# Designing a nanobody against a peptidyl-Lys metalloendopeptidase

Our target is the peptidyl-Lys metalloendopeptidase of Pleurotus ostreatus.

Target sequence: ATFVGCSATRQTQLNAAASQAQTYAANALSYLNSHTSSTTRYTTWFGTFVTSRYNTVLSHFSSISSNTFSSYTFDCTCSDSGTYAFVNPSNFGYVTLCGAFWNAPVAGTDSRGGTLIHESSHFTRNGGTDDHVYGQAGAQSLARSNPAQAIDNADSHEYFAENNPALA

Starting nanobody, numbered sequentially: EVQLVESGGGLVQPGGSLRLSCAASGFEFEFFAMSWVRQAPGKGLEWVATIGGYKGTTDYVDSVKGRFTISRDNAKKSLYLQMNSLRAEDTAVYYCARRIDKPPGSFYRGQGTLVTVSS

In silico complex, binder last:
Amino acid sequence: ATFVGCSATRQTQLNAAASQAQTYAANALSYLNSHTSSTTRYTTWFGTFVTSRYNTVLSHFSSISSNTFSSYTFDCTCSDSGTYAFVNPSNFGYVTLCGAFWNAPVAGTDSRGGTLIHESSHFTRNGGTDDHVYGQAGAQSLARSNPAQAIDNADSHEYFAENNPALA
Amino acid sequence: EVQLVESGGGLVQPGGSLRLSCAASGFEFEFFAMSWVRQAPGKGLEWVATIGGYKGTTDYVDSVKGRFTISRDNAKKSLYLQMNSLRAEDTAVYYCARRIDKPPGSFYRGQGTLVTVSS
């Protein structure tokens, strides 16, 4: 990876996060390929299973899993404590990490690895998702009320990939 | 530091219109979803509308759909709420808000701008 303004400690944390994100993406894609009908995991994060929306989510994770996260550029110059990270969707592979990122676990819920899944989904080549809602409760509510928006929501992709707590 | 400054509130008659503005600074405005939230006298905060940073996708609470329009100007780092067909129940302090990722449900917000809808 390429680092902009990252301490040695943060470079180590980002290398671990990139490895975790690669695993999350591969596992999410594998799950979607092997579960081509409605499951609790899918409906919790993306709502009622409809073939066209499932194919959209599948295409997102297919594209994201093709990314090499260890080749990303990580920019550590943001100190905003209320933000995990952000990207410019047109500048593929460039992720800016902010203050909240460094207090997150490498895996779990709202994790460093999950944050990289979230941000990678914003890249236009990976699906170009937006931020409709944040947080697990909000994402689950969106899945129930508006599945069309849930499949366009970055946090929904993160929580599906993190799968914590695990769902079948 | 994140700063959000709301303006454009005032007294308006039922059926009238008002346009709220919010000037943002201290963050990369164009990459963040932005919201309007409001607080009626003696009540809790109510989410009104959100506009996404990446695609500009909008969503509204049902009570304002068709009457309110959220918009943004990324070059000016500004957020807007056009409020038409105002009703007495729209009386509130309106806050421009940017979500905080942690803890979930928290916001950066300004001091607010008062909208009073009264005959």

Every structure and binding effect here is computed rather than measured.

## The binding loops at the target's Asp130 and Gly82

We begin by giving the binder proline in place of Glu28, alanine in place of Gly53 and arginine in place of Tyr54. Computed binding hardly moves, so the starting design remains the running best. Arg54 gives up tyrosine's hydrogen bond to the target's Val87 backbone but forms a salt bridge with its Asp131, perhaps an even trade.

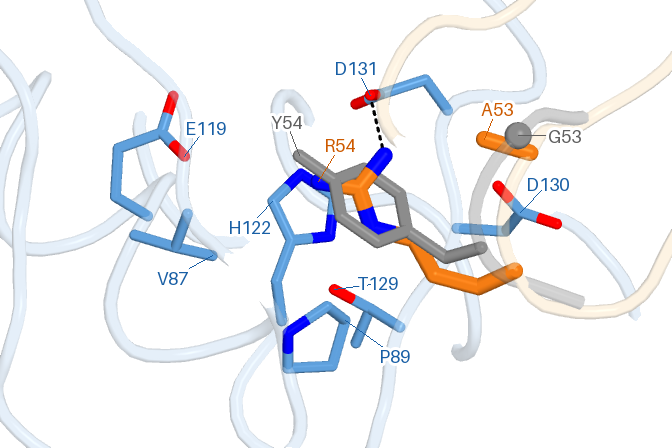
Arginine in place of Tyr54 and alanine in place of Gly53, old side chains gray and new orange, with target Val87, His122, Asp130 and Asp131 in blue. In every panel, a dashed line is a polar contact in that particular model; the text follows the consensus of the predictions, so the two can differ.

Round two puts threonine in place of Gly52 and serine in place of Asp101. Computed binding goes up sharply, and we keep both. Where glycine only grazed the target, Thr52 hydrogen-bonds to its Asp130 and rests against its His132, plausibly filling a gap. Ser101 retains a backbone hydrogen bond to target Gly82 and reaches Tyr134.

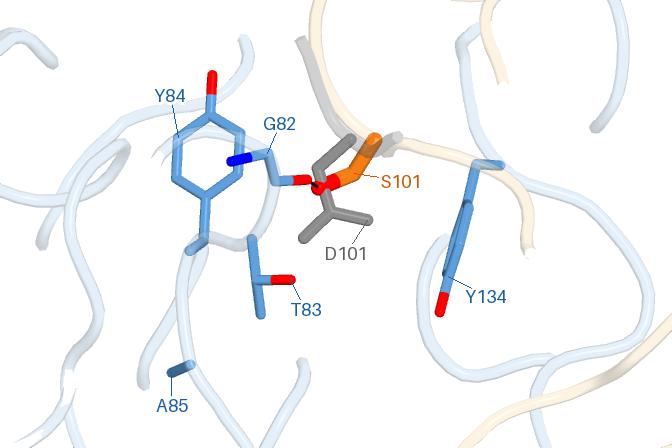
Serine in place of Asp101, near target Gly82, Tyr84 and Tyr134.

Next come asparagine in place of Phe31, leucine in place of Arg98 and leucine in place of Ser101. The design ranks worse and is dropped. Asn31 loses the ring's contacts with target Asn88 and Pro89, Leu98 cannot form arginine's salt bridge to target Asp80, and Leu101 lacks the backbone bond to target Gly82.

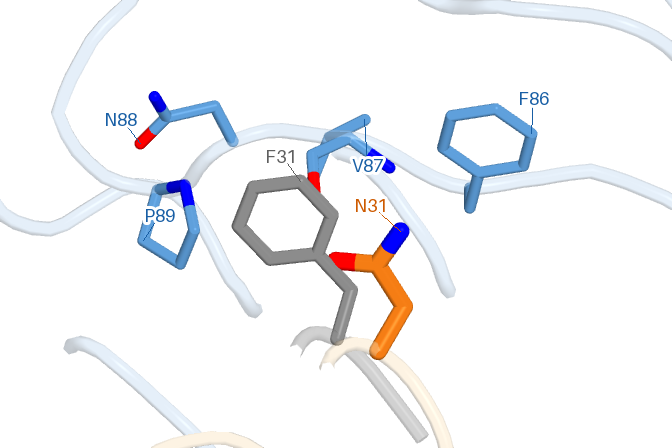
Asparagine in place of Phe31, beside target Phe86 through Pro89.

Round four tries alanine in place of Glu28, threonine in place of Ile100 and aspartate in place of Ser101. It ranks about level, and the running best stands. Ala28 and Thr100 still touch the target's Phe86 and Gly82, respectively. Restoring Asp101 at no apparent cost suggests that Thr52 supplied most of the earlier predicted gain.

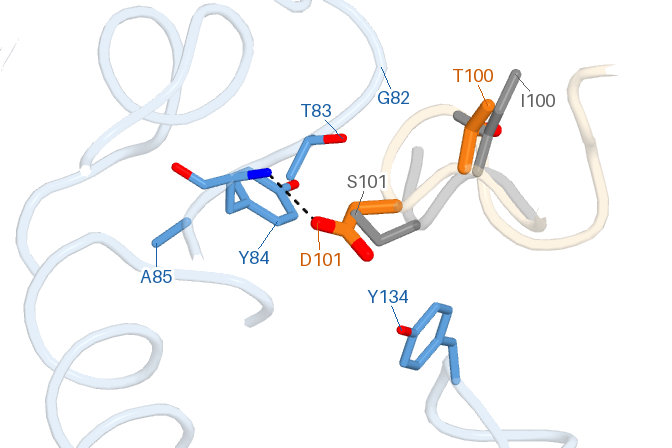
Aspartate in place of Ser101 and threonine in place of Ile100, near target Gly82, Thr83 and Tyr84.

Now take phenylalanine in place of Glu28, histidine in place of Lys55 and tyrosine in place of Gly56. Predicted binding is much the same, so none is kept. His55 turns the salt bridge with target Asp152 into a hydrogen bond, while the other new rings find no new partners.

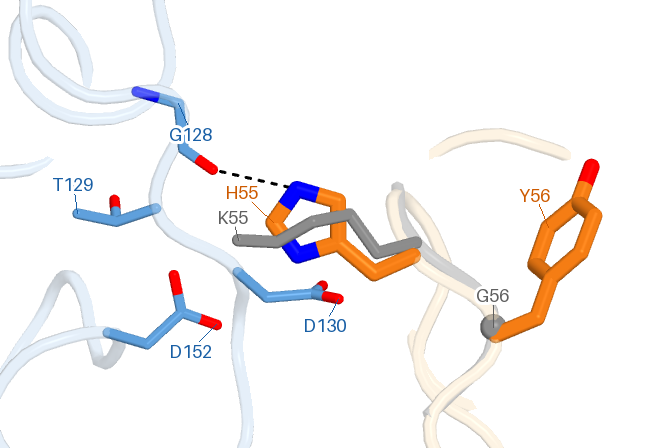
Histidine in place of Lys55 and tyrosine in place of Gly56, near target Gly128, Asp130 and Asp152.

With alanine in place of Gly53 and aspartate in place of Ile100, computed binding holds steady, and the running best stays. Asp100 gains a hydrogen bond to target Thr83 as the binder's Arg98 loses its own, so the changes may cancel.

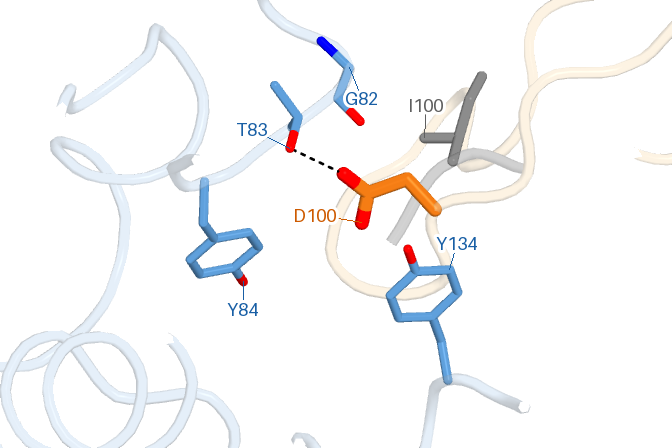
Aspartate in place of Ile100, beside target Gly82 and Thr83.

## Around the target's Phe86, Asp131 and Tyr134

Round seven brings proline in place of Ala33, alanine in place of Gly53 and leucine in place of Pro104. This design is predicted to bind more tightly and becomes the running best. Pro33 sits against target Asp131 and Tyr134, where alanine merely brushed Asp131. Ala53 adds a backbone hydrogen bond to target Asp130, and Leu104 has no lasting contact. Since Ala53 also appears in neutral rounds, proline's packing seems the likelier cause.

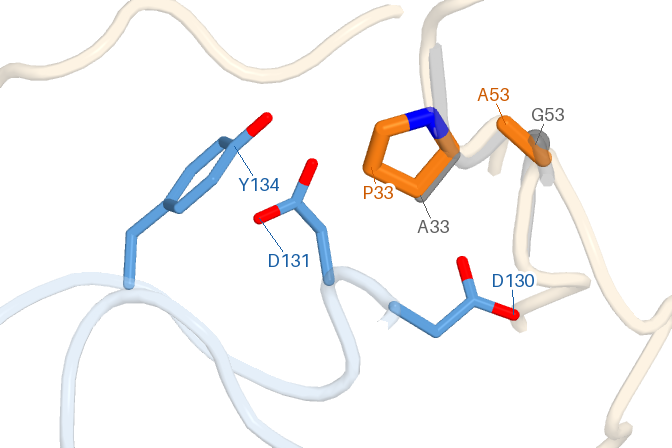
Proline in place of Ala33 and alanine in place of Gly53, near target Asp130, Asp131 and Tyr134.

We then try glutamine in place of Phe31, threonine in place of Ala53 and histidine in place of Tyr108. Computed binding goes down, and we discard them. Thr53 gains a hydrogen bond to target Asp131, but Gln31 lets go of target Asn88 and Pro89, and His108 loses tyrosine's hold on target Asp80 and Gly82.

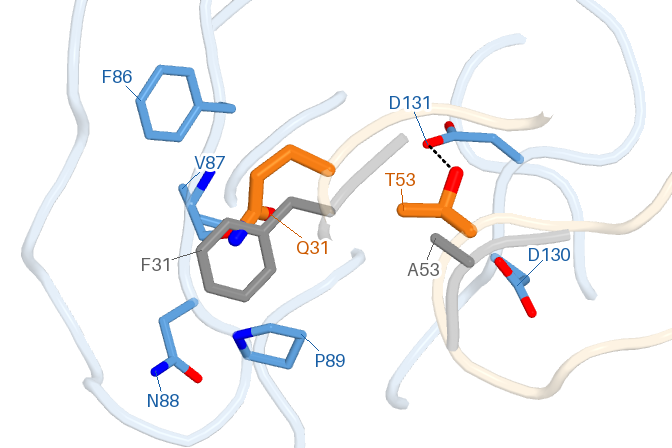
Glutamine in place of Phe31 and threonine in place of Ala53, near target Phe86, Pro89 and Asp131.

Round nine has tyrosine in place of Phe32, tyrosine in place of Pro33 and tryptophan in place of Ile100. A large predicted loss rules it out. Tyr33 shifts from target Asp131 to His132, Trp100 loses touch with target Gly82, and the binder's Ser101 and Tyr108 lose their hydrogen bonds to that glycine. The added bulk may disturb a close fit.

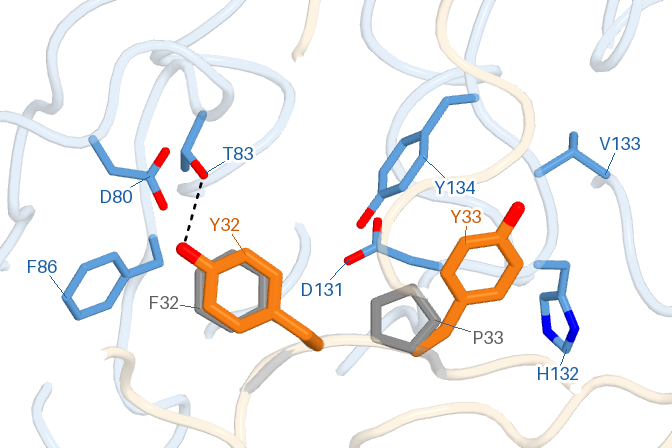
Tyrosine in place of both Pro33 and Phe32, near target Thr83, Phe86, His132 and Tyr134.

## CDR2 and the target's Asp130 loop

With arginine in place of Thr52 and histidine in place of Thr57, the design ranks far worse and is set aside. Arg52 hydrogen-bonds to target His132, but the bonds that Thr52 and the Ala53 backbone made to target Asp130 disappear. Arginine may be too long here, despite its complementary charge.

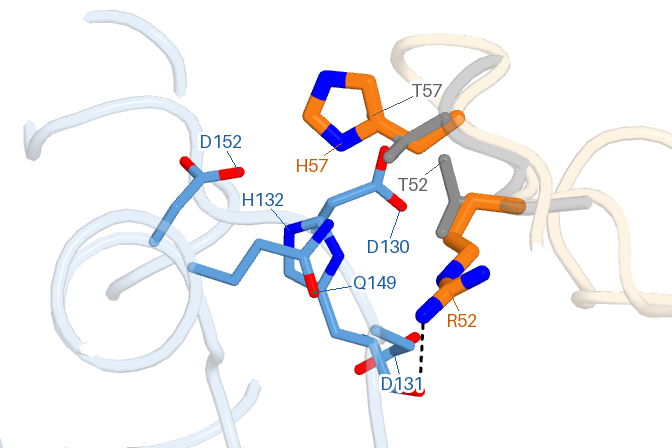
Arginine in place of Thr52 and histidine in place of Thr57, near target Asp130 and His132.

Round eleven combines tryptophan in place of Phe32, asparagine in place of Thr52 and tyrosine in place of Arg98. It is expected to be a much weaker binder, so the running best stands. Trp32 keeps phenylalanine's partners, but Asn52 lacks the hydrogen bond to target Asp130, and Tyr98 the salt bridge to target Asp80. Both echo earlier predicted losses.

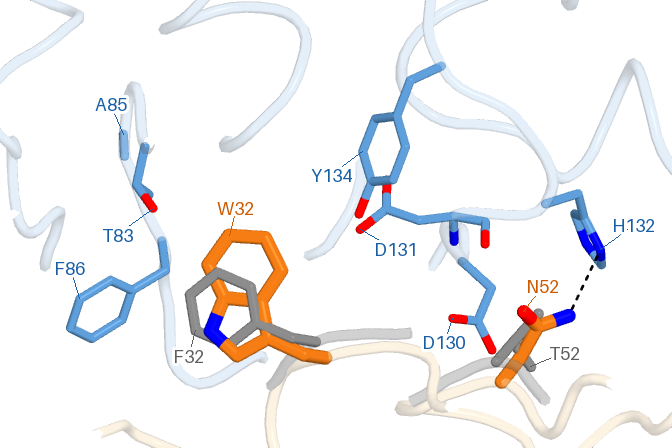
Asparagine in place of Thr52 and tryptophan in place of Phe32, near target Phe86, Asp130 and His132.

Next we put arginine in place of Tyr54, glutamate in place of Arg99 and leucine in place of Ile100. The design ranks better, and all three carry forward. Their own contacts don't explain why: Arg54 loses target Val87 and His122, and the others keep their partners. The gain may be indirect, since the binder's Lys102 now bonds to the target's Gly82 backbone and Leu104 reaches target Tyr134.

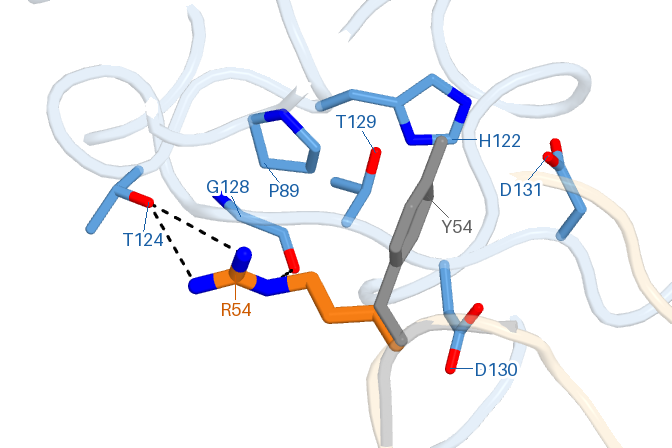
Arginine in place of Tyr54, near target Pro89, His122 and Asp130.

## CDR3 and the target's Gly82 loop

Round thirteen tests histidine in place of Arg54, aspartate in place of Ser101 and phenylalanine in place of Leu104. Computed binding is essentially unchanged, and we keep none. His54 regains target His122 and Phe104 reaches target Asp110, while the binder's Leu100 and Tyr108 slip from target Gly82.

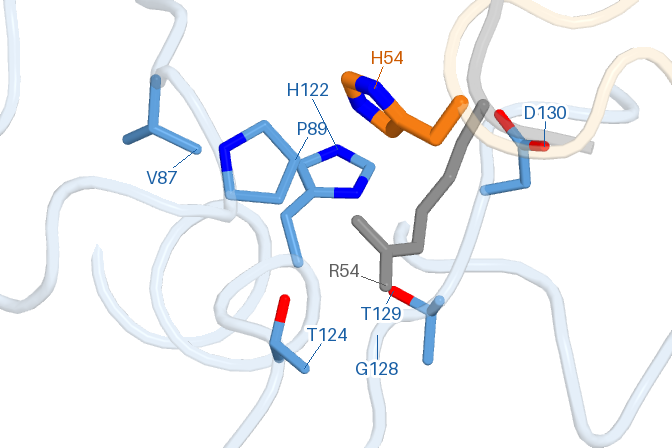
Histidine in place of Arg54, near target Pro89, His122 and Asp130.

Now consider glycine in place of Ala53, asparagine in place of Lys102 and arginine in place of Tyr108. This ranks about the same, leaving the running best untouched. Gly53 loses its bond to target Asp130 and Arg108 has no stable partner, but new hydrogen bonds, including Asn102's to the target's Ser81 backbone, may compensate.

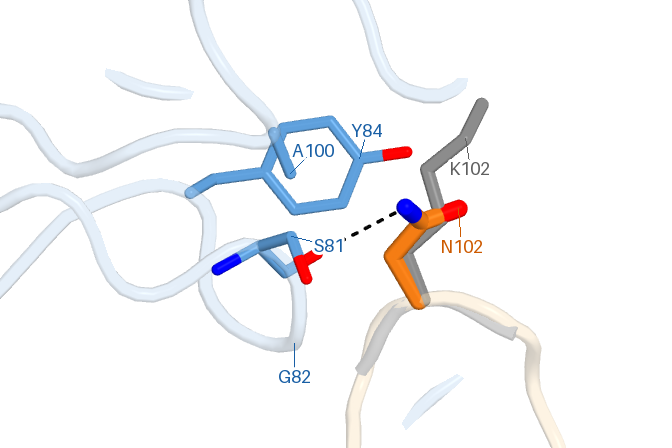
Asparagine in place of Lys102, near target Ser81, Gly82, Tyr84 and Ala100.

## The whole interface

The overall best comes from round twelve and ranks far better than the start. Its substitutions are Pro33, Thr52, Ala53, Arg54, Glu99, Leu100, Ser101 and Leu104.

Final sequence: EVQLVESGGGLVQPGGSLRLSCAASGFEFEFFPMSWVRQAPGKGLEWVATITARKGTTDYVDSVKGRFTISRDNAKKSLYLQMNSLRAEDTAVYYCARELSKPLGSFYRGQGTLVTVSS

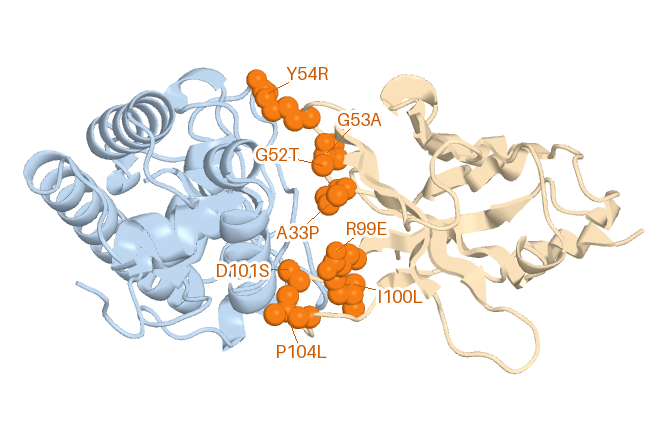
The final complex, target pale blue and binder pale orange, with side chains that differ from the start as orange spheres.

So what does this target want? Substitutions always come in groups here, so our answers are inferences. The predictions favor a small hydrogen-bonding threonine at binder position 52, facing target Asp130, and a compact proline at 33, against target Asp131 and Tyr134. They favor phenylalanines at 31 and 32 over target Phe86, arginine at 98 paired with target Asp80, and a CDR3 backbone close to target Gly82.

Binder positions 28 and 54 appear tolerant. The things to avoid are polar amides at 31, longer side chains at 52, loss of the positive charge at 98, and bulkier aromatics at 32, 33 and 100 together.